# Designing a nanobody against a metal-dependent transcriptional regulator

Target, a metal-dependent transcriptional regulator from the Terrabacteria group: MSKKIYESGEMYLETILRLKETQETVRFVDIVKETKKAKSTVSQALTELKTKSFLKEGPNGELLLTKKGRKVAEDIYEKHCILTEFFIKLGVDPRIAEEDSCKFEHDISEETFQAIKKALEKGEPL

Starting nanobody, numbered sequentially rather than by an antibody scheme: QVQLQESGGGLVQAGGSLRLSCAASGGPFRLNSMGWFRQAPGKEREFVAASTSISGSPYYADSVRGRFTISRDNAKNTVYLEMNSLKPEDTAVYYCAANRGVLTEKSSPSDVNFWGQGTQVTVSS

Structure prediction before any mutation:
């Protein structure tokens, strides 16, 4: 079962959330620069997110997360953080851990994620 | 905008102790890692210690391991650095650092999303 469109949508939503932490305004060009994806790829993805009500466009092309979009972005951010620490505690170099977290955070089952999260919160040896 | 407010710096004799604190404010932010970097005169800013919000895992530079203790109060968005057995080489401006991602002893200043204003720690011999 393919989740490709939904998974790339999650990446864009998380990217918008992340950039808003350091910028007042996030626009199309910021997403292209941050993701290093082709402009046409980004444009198509953002259009789908707006159509599905995850994203809306404000004045002067500002990208704004809807309540629905923000929840998805926040969920992905949490998975990113937990998976990154998990890999680091397994002995993975932090840079590689960050990269691998980006690959896994969209596909990991909720059951597996919650198990990892609980293990980290308890401080148990892995 | 995230604002980081440090406190607790000062002058102390070698072998002494200080406790630094840093509180984050300015709205709901995803700040998974909070901690400290320091900059001695003529040197680059370097990692000291950090803690994560989810697991509370501490990370320390080798030069401070065993002497400094990082702790975090997630309810207050505050991180604390207890500095014991201070040495003259610990003299520096200590900057609170906050980041969406994990900060570790391998992190550089360019990895940090938000900085505090800095607080001076001076250890006299």
């Amino acid at each position: 079962m393919s989740k490709k469109i939904y998974e790339s949508g999650e990446m864009y939503l998380e990217t918008i959330l992340r950039l808003k932490e350091t910028q007042e305004t996030v626009r199309f060009v910021d997403i292209v620069k941050e993701t290093k994806k082709a402009k046409s790829t980004v444009s198509q993805a953002l259009t789908e997110l707006k159509t599905k009500s995850f994203l809306k466009e404000g004045p002067n092309g500002e990208l704004l997360l809807t309540k629905k979009g923000r929840k998805v972005a926040e969920d992905i951010y949490e998975k990113h953080c937990i998976l990154t620490e998990f890999f680091i505690k397994l002995g993975v170099d932090p840079r590689i851990a960050e990269e691998d977290s980006c690959k896994f955070e969209h596909d990991i089952s909720e059951e597996t994620f919650q198990a990892i999260k609980k293990a980290l919160e308890k401080g148990e040896p892995l | 905008q995230v604002q980081l407010q440090e406190s607790g710096g000062g002058l102390v004799q070698a072998g002494g102790s200080l406790r630094l604190s840093c509180a984050a404010s300015g709205g709901p932010f995803r700040l998974n890692s909070m901690g400290w970097f320091r900059q001695a005169p003529g040197k680059e800013r370097e990692f000291v210690a950090a803690s994560t919000s989810i697991s509370g895992s501490p990370y320390y530079a080798d030069s401070v391991r065993g002497r400094f203790t990082i702790s975090r109060d997630n309810a207050k968005n505050t991180v604390y650095l207890e500095m014991n057995s201070l040495k003259p080489e610990d003299t520096a401006v200590y900057y609170c650092a906050a980041n969406r991602g994990v900060l570790t002893e391998k992190s550089s200043p360019s990895d940090v999303n938000f900085w505090g204003q800095g607080t001076q720690v001076t250890v006299s011999s």

Structures and binding effects alike are computed, not measured, and may be mistaken.

## Contacts across the three binding loops

What does P28Y do in the binder's CDR1 loop?

Result: Predicted affinity is about the same, and the starting sequence remains the working design. Proline only grazes target E21, whereas tyrosine lies against target L17, E21 and Y77. Binder S53 and I54 also gain backbone hydrogen bonds to target E85, yet these added contacts bring no clear benefit.

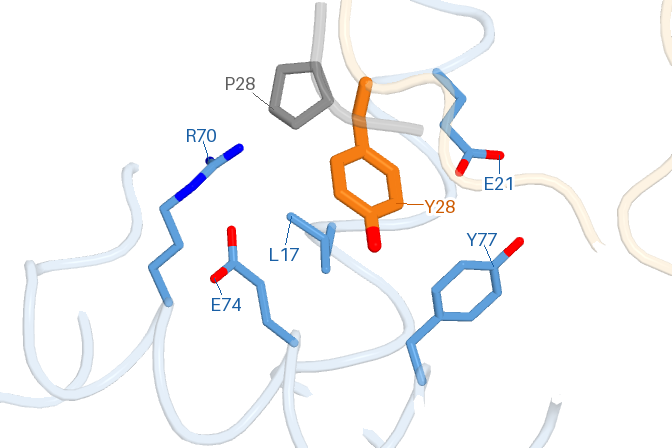
P28Y near target L17, E21, R70, E74 and Y77, with the old binder overlaid on the new pose, the old side chain gray, the new one orange and target residues blue. These views use one predicted model apiece and draw its polar contacts as dashes; some don't hold up in repeat predictions, and the text doesn't count them.

How does S53A, which removes a hydroxyl in CDR2, fare?

Result: The mutant scores level with the working design and is not kept. Serine has no stable contact, and alanine just reaches target Y77 and C81. The pose shifts: binder L31 and I54 gain contact with target Y77 as R30 loses it, and binder N32 leaves target C81. The gains and losses may cancel.

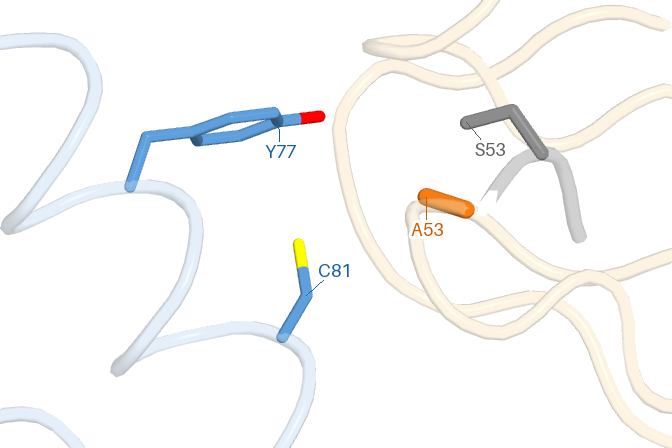
S53A beside target Y77 and C81, with the old binder overlaid on the new pose.

What follows from K106M in CDR3?

Result: This mutation is expected to reduce affinity greatly, so lysine stays. Binder K106 forms a salt bridge with target D93 and rests against P94. Methionine is similarly long but uncharged, which suggests that the charged tip matters. The mutant cannot be placed reliably on the target, so its contacts are unknown.

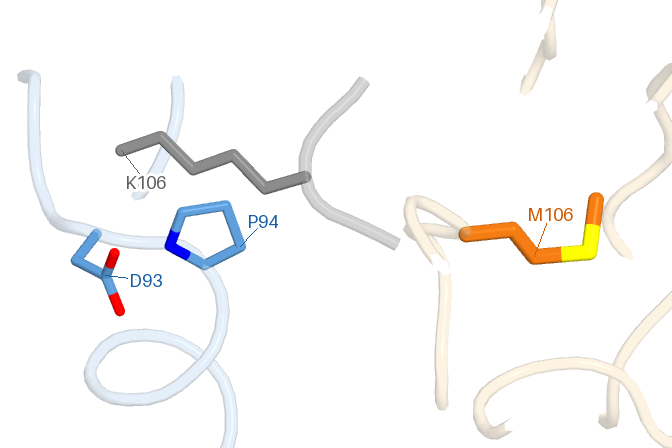
K106M near target D93 and P94, with the mutant overlaid on the earlier design's pose.

How does S55K in CDR2 affect the design?

Result: It gives a poorer predicted binder and is dropped. Binder S55 hydrogen-bonds to target E85. Lysine could in principle pair with that glutamate, but the mutant's position is uncertain. A long side chain may fit badly where a short hydroxyl already reaches its partner.

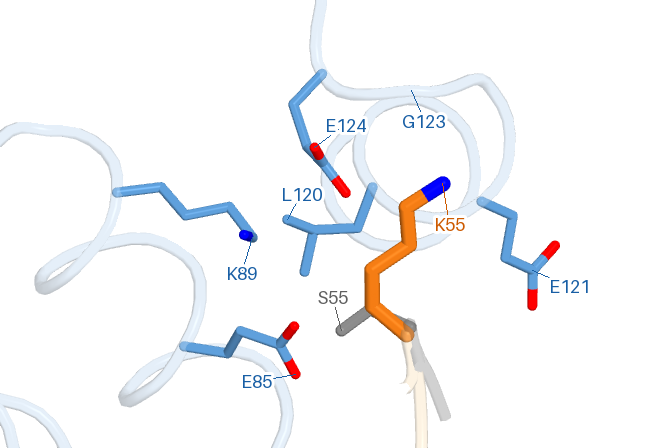
S55K among target E85, K89, L120, E121, G123 and E124.

What do R100K and V102Q do together in CDR3?

Result: By the model, this mutant is less likely to bind, and neither mutation is kept. Binder R100 makes salt bridges to target E14 and E21 and lies against Y77 and R18, despite the latter's like charge. Binder V102 sits against target T84 and I88. Lysine lacks arginine's broad, flat head, and glutamine makes a nonpolar position polar. Either could be costly, but they are tested together and the new contacts are unresolved.

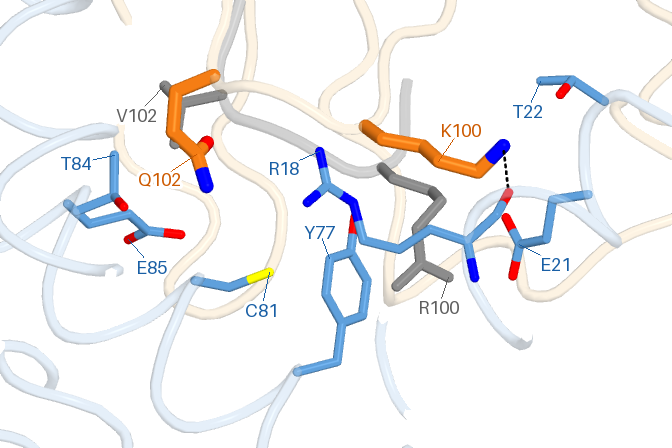
R100K and V102Q with target R18, E21, T22, Y77, C81, T84 and E85.

What about N32D in CDR1 combined with I54L in CDR2?

Result: The pair scores below the working design and is set aside. Binder N32 touches target C81 and has a backbone hydrogen bond with target Y77, while binder I54 meets target I82. No dependable pose emerges for the mutant. The added charge, the altered branching or both might disturb the fit.

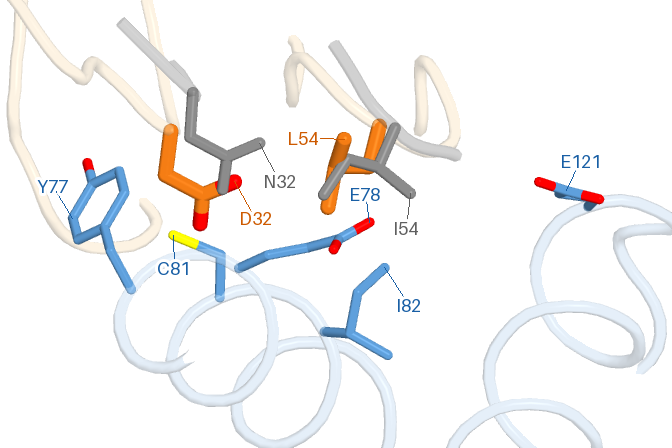
N32D and I54L with target Y77, E78, C81, I82 and E121.

How does the design respond to T52N in CDR2 with N99R in CDR3?

Result: Together they are expected to enhance affinity, and this mutant becomes the working design. Binder N99 has no lasting contact, but R99 forms a salt bridge with target E98. Binder T52 lies against target E85 and hydrogen-bonds to it, while N52 only brushes it.

Elsewhere, binder I54 gains contact with target Y77, and binder Y59 with target E85 and K89. Binder S57, V102 and T104 lose their respective links to target K89, I88 and P94. The new salt bridge is a plausible contributor, but neither mutation can be credited alone.

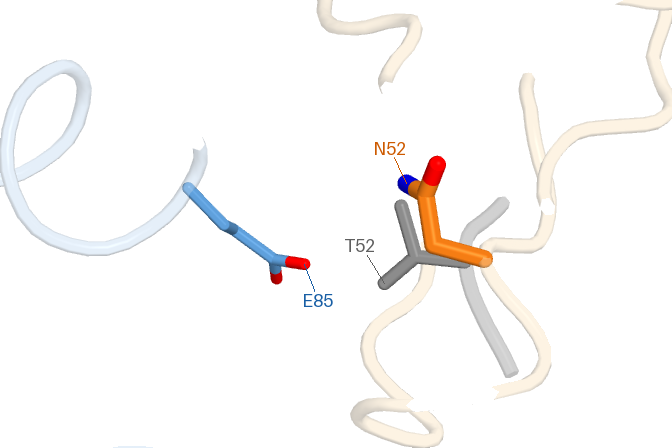
T52N beside target E85.

## Side-chain shape in CDR1 and CDR3

What does P28Y do in this new background?

Result: Expected affinity again hardly changes, and proline stays. Tyrosine now leans on target K20, replacing proline's glancing contact with target E21. Its different partners in the two backgrounds suggest that the ring has no well-defined niche here.

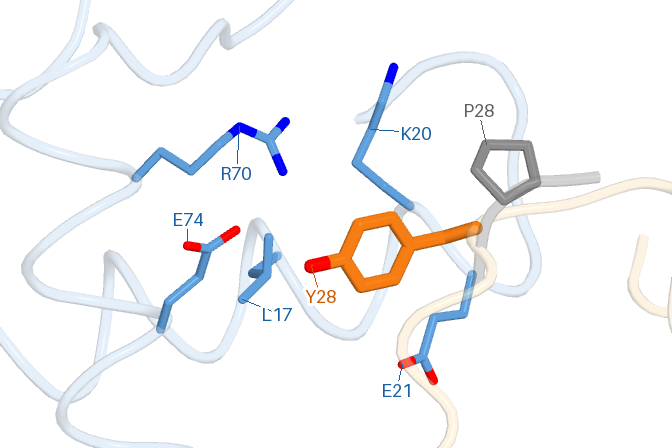
P28Y with target L17, K20, E21, R70 and E74.

What happens with V102G in CDR3?

Result: The mutant is expected to be a much weaker binder and is discarded. In the working design, V102 nestles against target C81, T84 and E85, whereas glycine holds no steady contact. Other contacts rearrange, with binder K106, for example, leaving target P94. Lost packing and a more flexible loop are likely explanations.

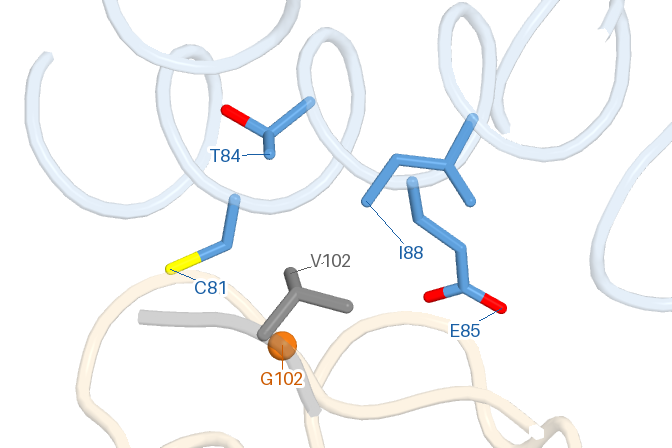
V102G facing target C81, T84, E85 and I88.

How does an aromatic ring, introduced by K106Y, fare in CDR3?

Result: Affinity is expected to fall, so the working design is unchanged. Lysine and tyrosine both rest against target P94, and the salt bridge to target D93 is already absent in this background. The contacts do not explain the difference.

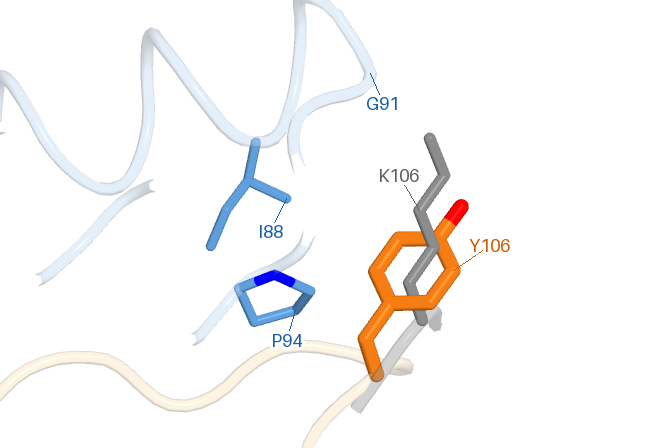
K106Y near target I88, G91 and P94.

And what of K106L at the same position?

Result: Leucine scores far below lysine and is not adopted. Whereas binder K106 contacts target P94, the mutant has no trustworthy placement. Methionine, tyrosine and leucine all remove the positive charge, so the position may prefer a flexible, charged side chain even without a fixed salt bridge.

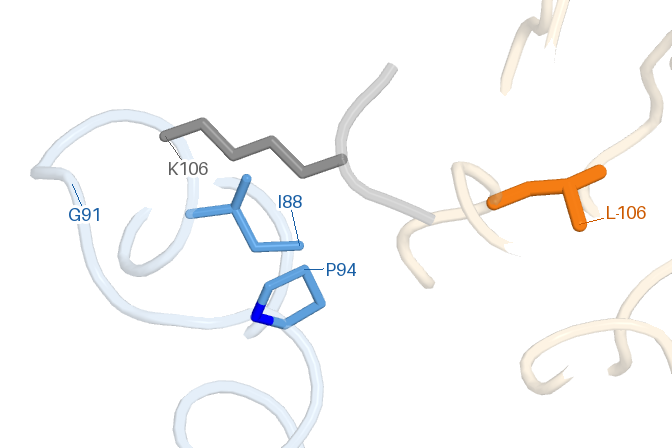
K106L near target I88, G91 and P94, with the mutant overlaid on the earlier design's pose.

## Around target C81 and E85

What is the effect of S55R and Y59R together in CDR2?

Result: The model makes this mutant far less likely to bind, and both mutations are dropped. Binder S55 and Y59 each hydrogen-bond to target E85, and the tyrosine also lies against target E85 and K89. Where the arginines would sit is uncertain. They may crowd this cluster or be repelled by target K89, though their separate effects are unknown.

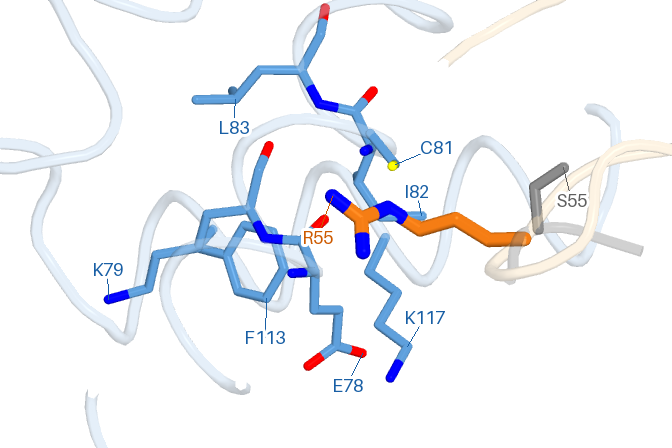
S55R with target E78, K79, C81, I82, L83, F113 and K117, with the mutant overlaid on the earlier design's pose.

What does P58T do in the same loop?

Result: It yields a better predicted binder and joins the working design. Neither proline nor threonine makes a steady contact with the target, but binder S55 gains contact with target L120. The effect is probably indirect: releasing proline's backbone constraint may let CDR2 settle more closely.

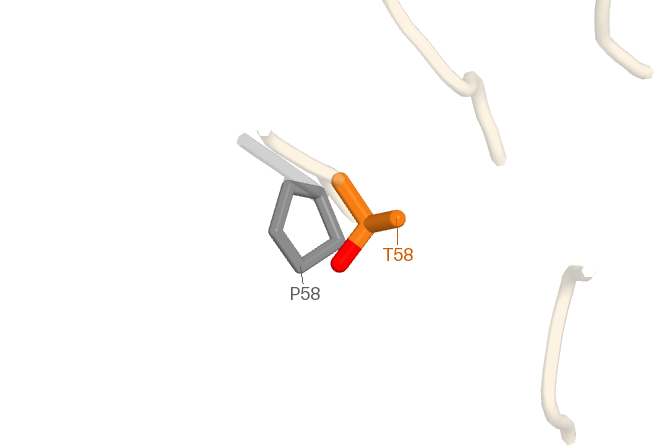
P58T, with no target residue near enough to be drawn.

How does G101A, which adds a methyl group in CDR3, fare?

Result: This mutant is expected to be a stronger binder and becomes the working design. Glycine lightly touches target C81, while alanine also skims target H80 and E98. Binder N52 gains packing against target E85, and binder S57 and K106 gain hydrogen bonds to the backbones of target L120 and I88, respectively. Since alanine's own contacts are faint, it may act by steadying the loop.

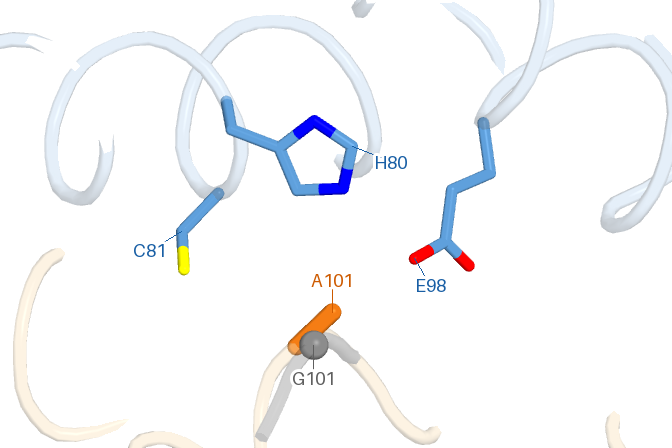
G101A near target H80, C81 and E98.

What comes of S57D in CDR2?

Result: The mutation is expected to reduce affinity, and serine is retained. Binder S57 hydrogen-bonds to target E85 and the backbone of target L120. Aspartate trades those bonds for a salt bridge with target K89, but also puts a negative charge beside target E85. The repulsion and lost bonds appear to outweigh the new pairing.

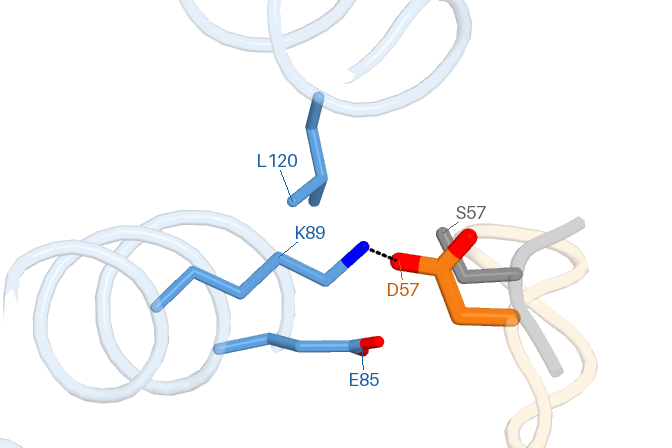
S57D with target E85, K89 and L120.

## The whole interface

The best design carries T52N, P58T, N99R and G101A. It is a far better predicted binder than the starting nanobody, and its interface is modelled with confidence.

Final sequence: QVQLQESGGGLVQAGGSLRLSCAASGGPFRLNSMGWFRQAPGKEREFVAASNSISGSTYYADSVRGRFTISRDNAKNTVYLEMNSLKPEDTAVYYCAARRAVLTEKSSPSDVNFWGQGTQVTVSS

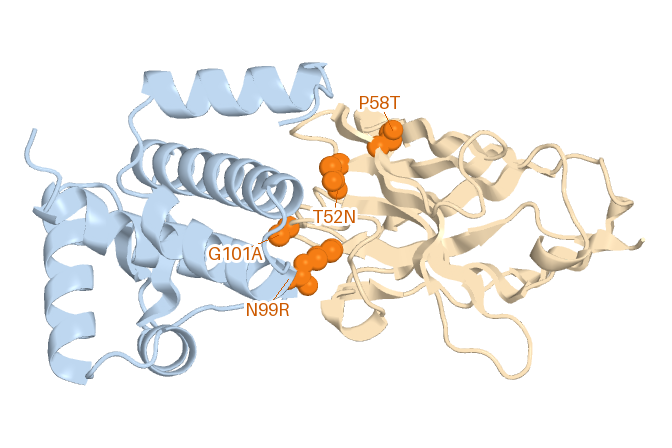
The final complex, with the target pale blue, the binder pale orange and the side chains that differ from the start as orange spheres.

The predictions favor arginines facing several of the target's glutamates: binder R30 pairs with target E21 and E74, binder R99 with target E98, and binder R100 with target E14 and E21. None of these positions is tested alone. Target E85 seems instead to prefer neutral hydrogen-bond donors, supplied by binder S55, S57 and Y59.

For packing, the models favor keeping branched, nonpolar side chains, with binder I54 against target Y77, E78, C81 and I82, and binder V102 against target C81, T84 and E85. Binder N32 adds contacts with target Y77 and C81. Threonine at binder position 58 and alanine at 101 are preferred, probably for loop shape, and lysine at 106 outscores each replacement tried.

By these predictions, a binder should avoid stripping the side chain from position 102, placing a hydrophobic residue at 106, or swapping the hydroxyls around target E85 for charges of either sign.